The surface this nanobody covered on the ribonuclease VapC from Tetrasphaera was mostly helical and rich in alanine and leucine, with a few polar side chains and a short stretch of loop.

Here is the target: MSWFIDSTIPIYAMRAESAWRPRCRAFLARAAAENRPLHCSVEALQEVLFHRLRRTSREQALAEVVALEASVVAHDFSLDVWRSARQLAAGGDLRGRDAIHAATALALGFTEIVSIDADFDGAPGLRRVNP

And here is the starting nanobody, our first lead: QVQLQESGGGLVQAGGSLRLSCAASEHISGDHVDGWFRQAPGKEREFVAAILLVLGVTYYADSVKGRFTISRDNAKRTQYLQMSSLKPEDTAVYYCAAGPHLYRFTRPENVDYWGQGTQVTVSS

In silico complex, binder last:
Amino acid sequence: MSWFIDSTIPIYAMRAESAWRPRCRAFLARAAAENRPLHCSVEALQEVLFHRLRRTSREQALAEVVALEASVVAHDFSLDVWRSARQLAAGGDLRGRDAIHAATALALGFTEIVSIDADFDGAPGLRRVNP
Amino acid sequence: QVQLQESGGGLVQAGGSLRLSCAASEHISGDHVDGWFRQAPGKEREFVAAILLVLGVTYYADSVKGRFTISRDNAKRTQYLQMSSLKPEDTAVYYCAAGPHLYRFTRPENVDYWGQGTQVTVSS
Repeated sequence: MSWFIDSTIPIYAMRAESAWRPRCRAFLARAAAENRPLHCSVEALQEVLFHRLRRTSREQALAEVVALEASVVAHDFSLDVWRSARQLAAGGDLRGRDAIHAATALALGFTEIVSIDADFDGAPGLRRVNP
Repeated sequence: QVQLQESGGGLVQAGGSLRLSCAASEHISGDHVDGWFRQAPGKEREFVAAILLVLGVTYYADSVKGRFTISRDNAKRTQYLQMSSLKPEDTAVYYCAAGPHLYRFTRPENVDYWGQGTQVTVSS
């Protein structure tokens, strides 16, 4: 069994101060211990890089996202995914990059997304699960 | 090429403690999972513990959870396995290991670098 995650999971695992850090780290440790693949959109990798570039050196941020990439199964942000995300955004339920994550998860047949972001609670066909 | 060198193995009585060290001969580029496996006579090599420091992730085989602690000192290029409450069942050759993948690391075939092994013997 595998999980689909958005960028909030690795971002909060890396943050210096957050009440969510222990939970995100525990979730990642459980997935690794159970040998369960973590799936994400390539957009999640870009979001982690963008977040970390503002908070640490360029060298460190790049090393972090390469480590994350090696630890997940990342999926392309294709034109088909974009079209699906656009339809989700048109429905008013999701905004911005959240629509890309939701569209990617749905295209792969996932019915759940592991995320801290409550905006996914409004995504049709996809249920948000806390880490 | 990267070489891993274990130290700290030996003979210890049940209930005792032991600290294993594993030093890398050079910096492993970027991002990797460090860990430990063990192999008892006549058994397959099995996962013990792993750390991916970048994400703050440590995880353990069920048989050692709560008794063993893995850590890493990046400045010294050294990882450590602190073993406490040792049991005769922990007797094995312990191998340090490094590889690129967090979720695949528990499988020996996905390890990129192995140490030579260090014997740990726990007597009754």

Residues are numbered sequentially along each chain, with no antibody scheme. All the structures and shifts in binding came from computation, not experiment.

## L52->F and V54->P

We began in CDR2, with L52->F and V54->P. L52 had grazed target S71, while V54 had rested against target E64. The predicted effect on affinity was severely detrimental. The mutant had no reliable pose, so contacts could not tell us why. Extra bulk or a constrained backbone may have distorted the loop.

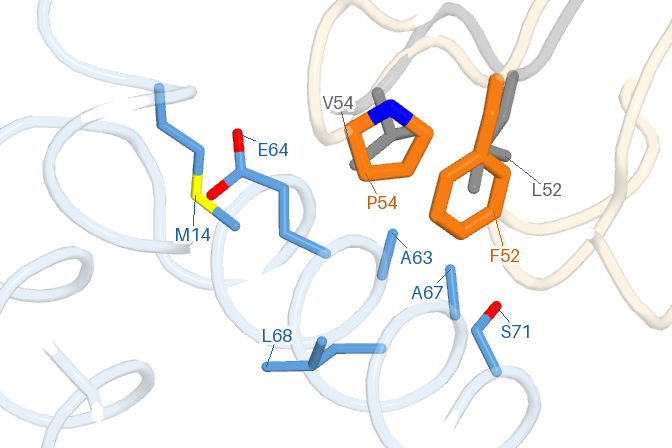
L52->F and V54->P, with old side chains in gray, new ones in orange, and target residues, including E64, A67 and S71, in blue. Throughout, dashed lines are the polar contacts of just the one model drawn; the text follows the consensus of the predictions, so the two can differ.

## Y103->F

In CDR3, Y103->F removed the hydroxyl from a ring that lay against target P37 and S71. Following this mutation, the modelled complex was about equally stable, and the lead stayed. The phenylalanine kept target S71 and exchanged P37 for A31, A32 and L38, suggesting that the hydroxyl was dispensable.

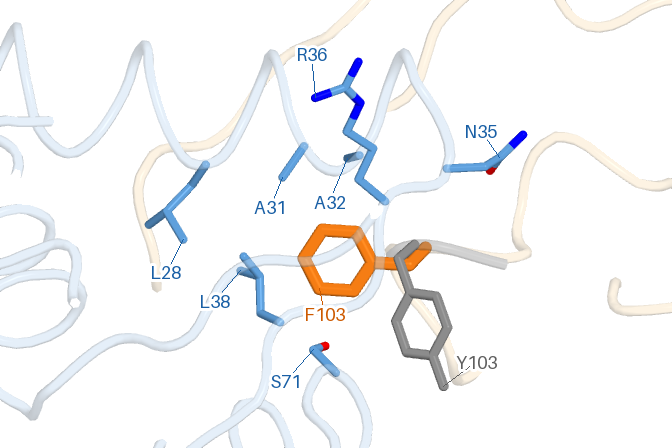
Y103->F with target A31, A32, L38 and S71.

## V57->I

V57->I lengthened a CDR2 side chain that touched target L28 and A29. This mutant was predicted to roughly match the current lead and was not kept. Isoleucine met the same two residues, so its extra carbon apparently added little.

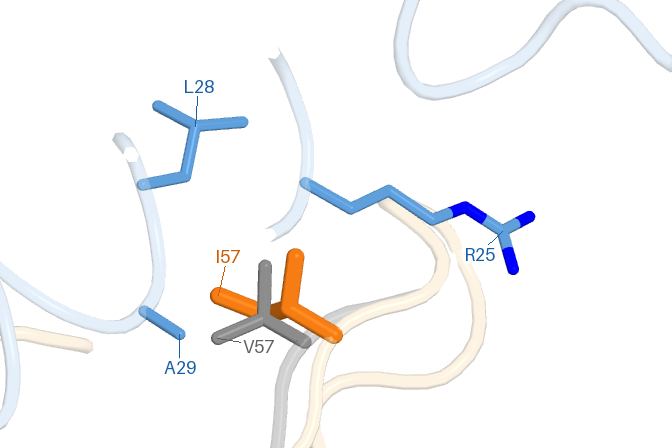
V57->I with target R25, L28 and A29.

## D31->A and Y103->I

Next came D31->A in CDR1, where the aspartate touched target A67, together with Y103->I, where the tyrosine met target P37 and S71. Predicted binding moved sharply downward. No trustworthy pose emerged to explain the loss, and the pairing left each mutation's share unknown.

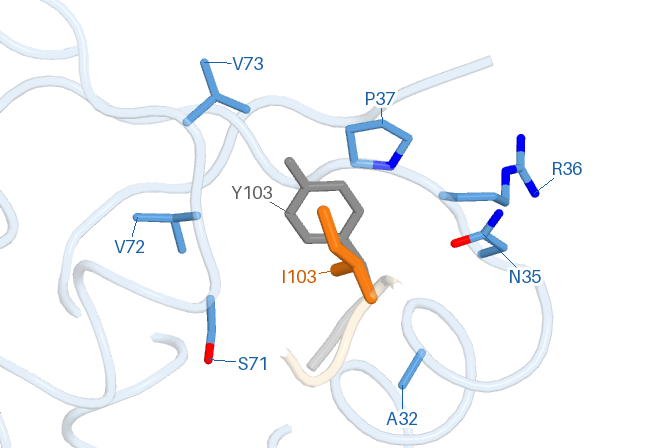
Y103->I with target N35, P37 and S71.

## R104->G

R104->G removed a long CDR3 side chain that only brushed target N35. This mutant's computed binding was far stronger than that of the starting design, and it became the current lead.

The glycine backbone now formed a hydrogen bond to target N35. So did binder T106, while binder H101 settled against target A70. Glycine's small size and backbone freedom probably let CDR3 fit more closely against the target's loop.

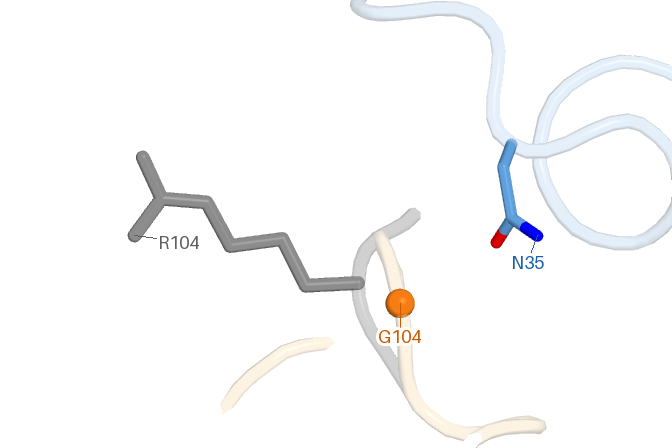
R104->G with target N35.

## L52->Y and G56->Q

With G104 in place, L52->Y and G56->Q enlarged two CDR2 residues that scarcely reached target S71 and R25, respectively. The expected effect on affinity was strongly detrimental.

Yet the tyrosine lay against target A67 and hydrogen-bonded to its backbone and to S71. The glutamine leaned on target R25 and hydrogen-bonded to it, and binder D31 and V54 gained contact with target A67. These gains did not explain the loss. Perhaps accommodating the larger residues cost more than their contacts returned.

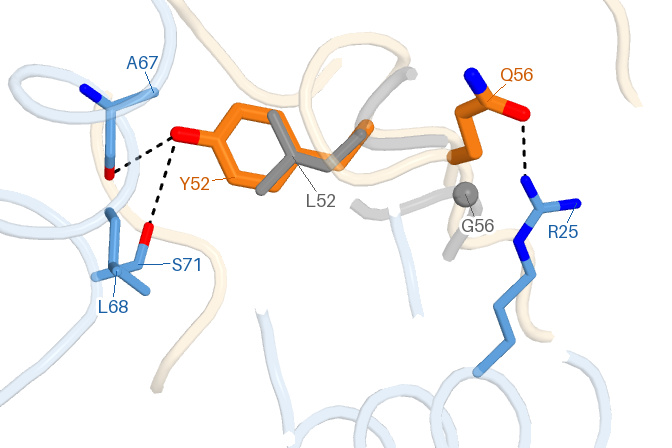
L52->Y and G56->Q with target R25, A67 and S71.

## L102->F

L102->F put an aromatic ring where a CDR3 leucine rested on target A32. After this change, the modelled complex was much less stable. The ring reached target L28 and S71 as well as A32, and binder V54 picked up target A67. The contacts gave no clear cause, though a rigid ring may have fitted less comfortably than leucine.

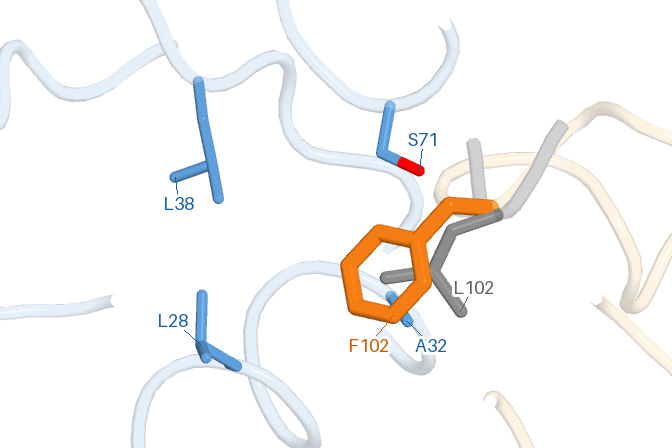
L102->F with target L28, A32 and S71.

## L102->I and G104->L

L102->I reshaped that same leucine on target A32, and G104->L replaced the glycine whose backbone bonded to target N35. The mutant was predicted to fall far short of the current lead. Its pose was uncertain. A side chain at 104 plausibly undid the close fit, although the isoleucine could also have contributed.

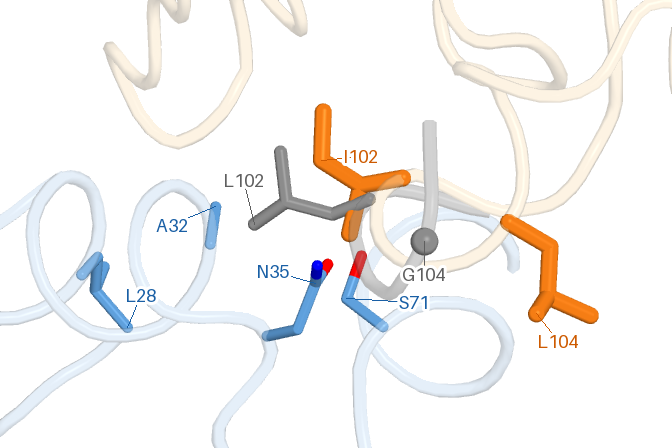
L102->I and G104->L with target A32, N35 and S71.

## Y59->L and F105->P

Y59->L replaced a CDR2 ring lying across target A32 and A33, while F105->P changed a CDR3 residue that skimmed target N35. Computed binding went steeply downward, and there was no dependable pose to inspect. Either losing the tyrosine's broad face or putting proline beside binder G104 might have been responsible.

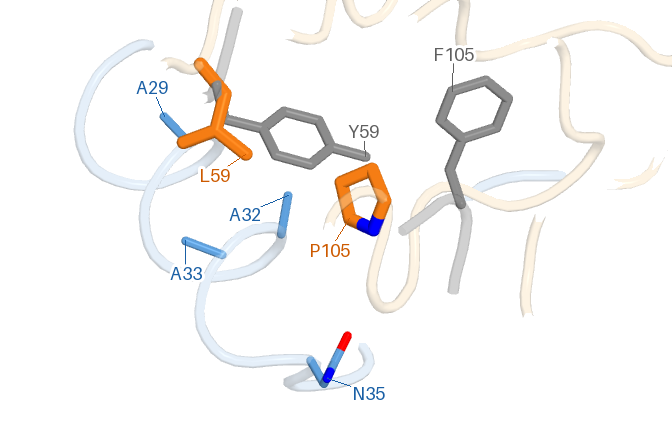
Y59->L and F105->P with target A32, A33 and N35.

## G56->D

G56->D introduced a negative charge where glycine made only glancing contact with target R25. The mutant's predicted binding was far weaker than the current lead's.

The aspartate formed salt bridges with target R21 and R25, plus a backbone hydrogen bond to R25, but binder L55 lost contact with target L28. Exposed salt bridges often earn little, because water competes for the charges. Together with the earlier glutamine mutant, this suggested that the loop's shape depended on glycine.

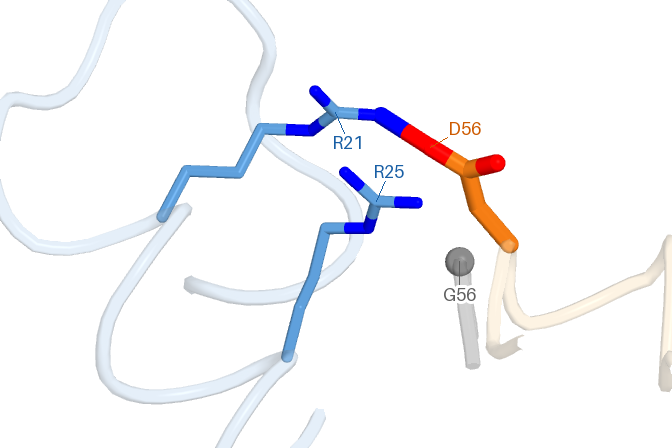
G56->D with target R21 and R25.

## P100->R and H101->S

P100->R and H101->S changed neighbours in CDR3. The proline had hardly touched target A70, whereas the histidine had lain against it and hydrogen-bonded to its backbone. The predicted effect on affinity was beneficial, and both mutations joined G104 in the current lead.

Serine preserved the hydrogen bond, arginine only grazed target A70 and S71, and binder L55 lost contact with target L28. The contacts offered no obvious explanation. The loop may have relaxed, but neither mutation could be credited alone.

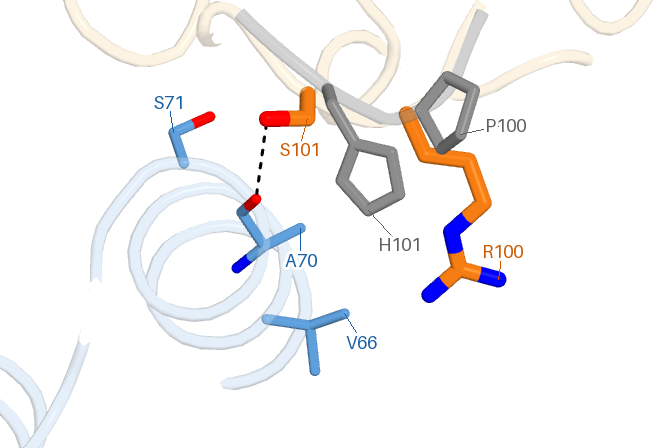
P100->R and H101->S with target V66, A70 and S71.

## L55->F

Back in CDR2, L55->F enlarged the residue resting on target M14. Following the mutation, the complex was predicted to be about as stable, so leucine stayed. Phenylalanine kept target M14, added A67 and L68, and made a backbone hydrogen bond to target R25. There seemed to be room for a ring, but no net reward.

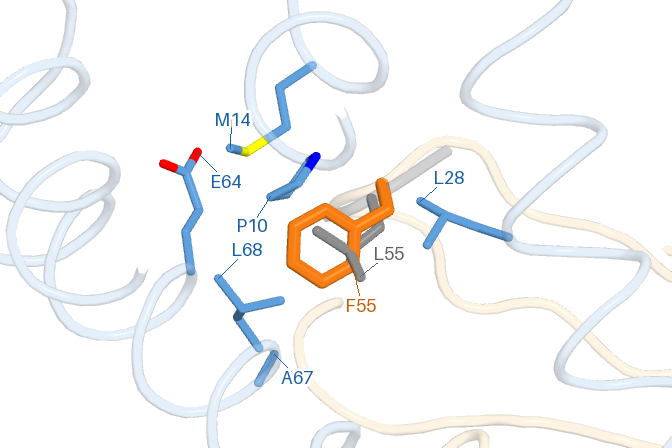
L55->F with target M14, A67 and L68.

## S101->Q

S101->Q lengthened the residue that hydrogen-bonded to the backbone of target A70. In the prediction, this mutant underperformed the current lead. Glutamine lost that bond and merely brushed A70, and binder L102 lost its backbone hydrogen bond to target S71. Since both histidine and serine had made the bond to A70, geometry probably mattered more than size alone.

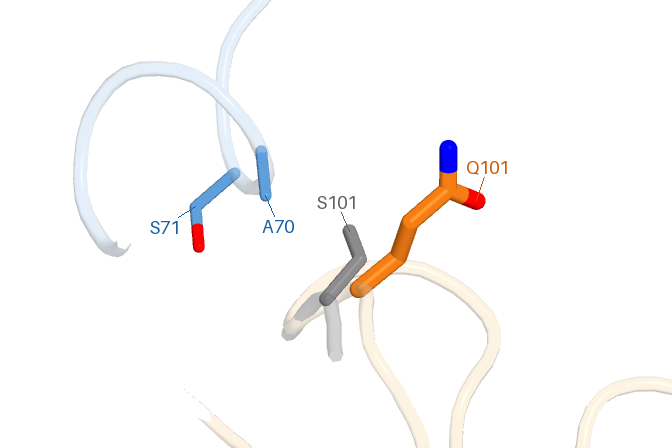
S101->Q with target A70 and S71.

## G104->I

G104->I placed a branched side chain on the residue whose backbone bonded to target N35. Expected binding turned sharply downward.

Isoleucine found no lasting contact. Binder Y103 lost target N35 and R36 while gaining S71, which binder L102 no longer rested against. This single mutation supported the idea that bulk at 104, whether arginine, leucine or isoleucine, kept CDR3 from seating closely.

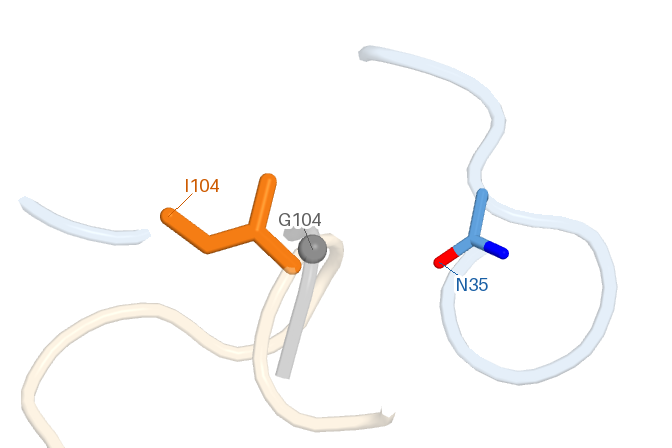
G104->I with target N35.

## V57->I and Y103->I

V57->I and Y103->I now appeared together. In the current lead, V57 touched target L28 and A29, and Y103 lay along target N35, R36 and P37. The mutant's computed binding was about on par with the lead's, and it was not adopted.

Binder I57 added target R25, while I103 met target A31, A32, N35 and L38. Binder V54 gained target A63, and L102 stopped resting against target S71. The new packing apparently made up for the old, so the earlier loss with Y103->I may have reflected D31->A or the different CDR3 around it.

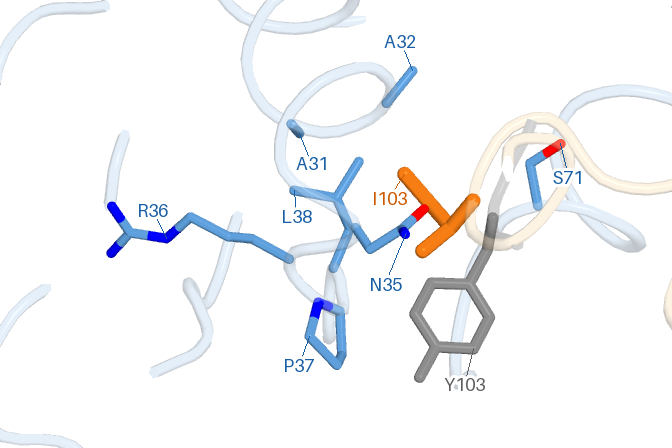
Y103->I with target A31, A32, N35 and L38.

## What the target favored

The best design carried P100->R, H101->S and R104->G, and was predicted to bind far better than the start.

Here is its sequence: QVQLQESGGGLVQAGGSLRLSCAASEHISGDHVDGWFRQAPGKEREFVAAILLVLGVTYYADSVKGRFTISRDNAKRTQYLQMSSLKPEDTAVYYCAAGRSLYGFTRPENVDYWGQGTQVTVSS

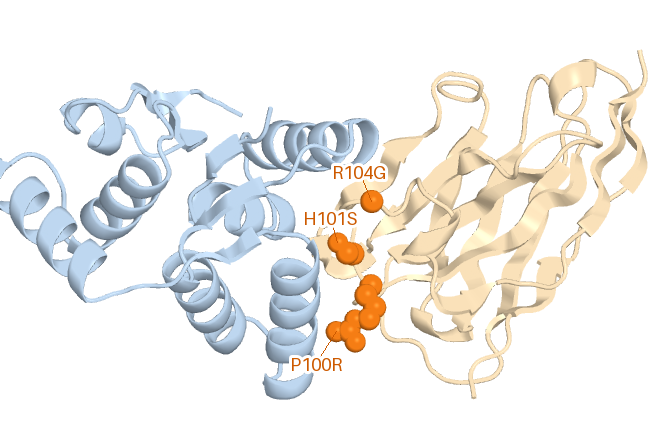
The final complex, with the target in pale blue, the binder in pale orange, and side chains changed from the start as orange spheres.

So what did this target want? Above all, the predictions favored glycine at binder position 104, with its backbone and T106 both hydrogen-bonding to target N35. They also favored a residue at 101 able to bond to the backbone of target A70, as serine did alongside R100, and leucine at 102 against target A32 and S71.

Around those anchors, they favored largely hydrophobic packing: binder V54 on target E64, L55 on M14, V57 on L28 and A29, Y59 on A32 and A33, and Y103 along the target's loop. Binder positions 55, 57 and 103 could accept other hydrophobic residues, though without predicted gain.

The predictions argued against bulk at binder position 104, phenylalanine at 102, glutamine at 101 and replacing G56. Aromatics at 52 and prolines at 54 or 105 were suspect too, but were tested only in pairs. Extra contacts alone were a poor guide, and the largest predicted gain came from taking a side chain away.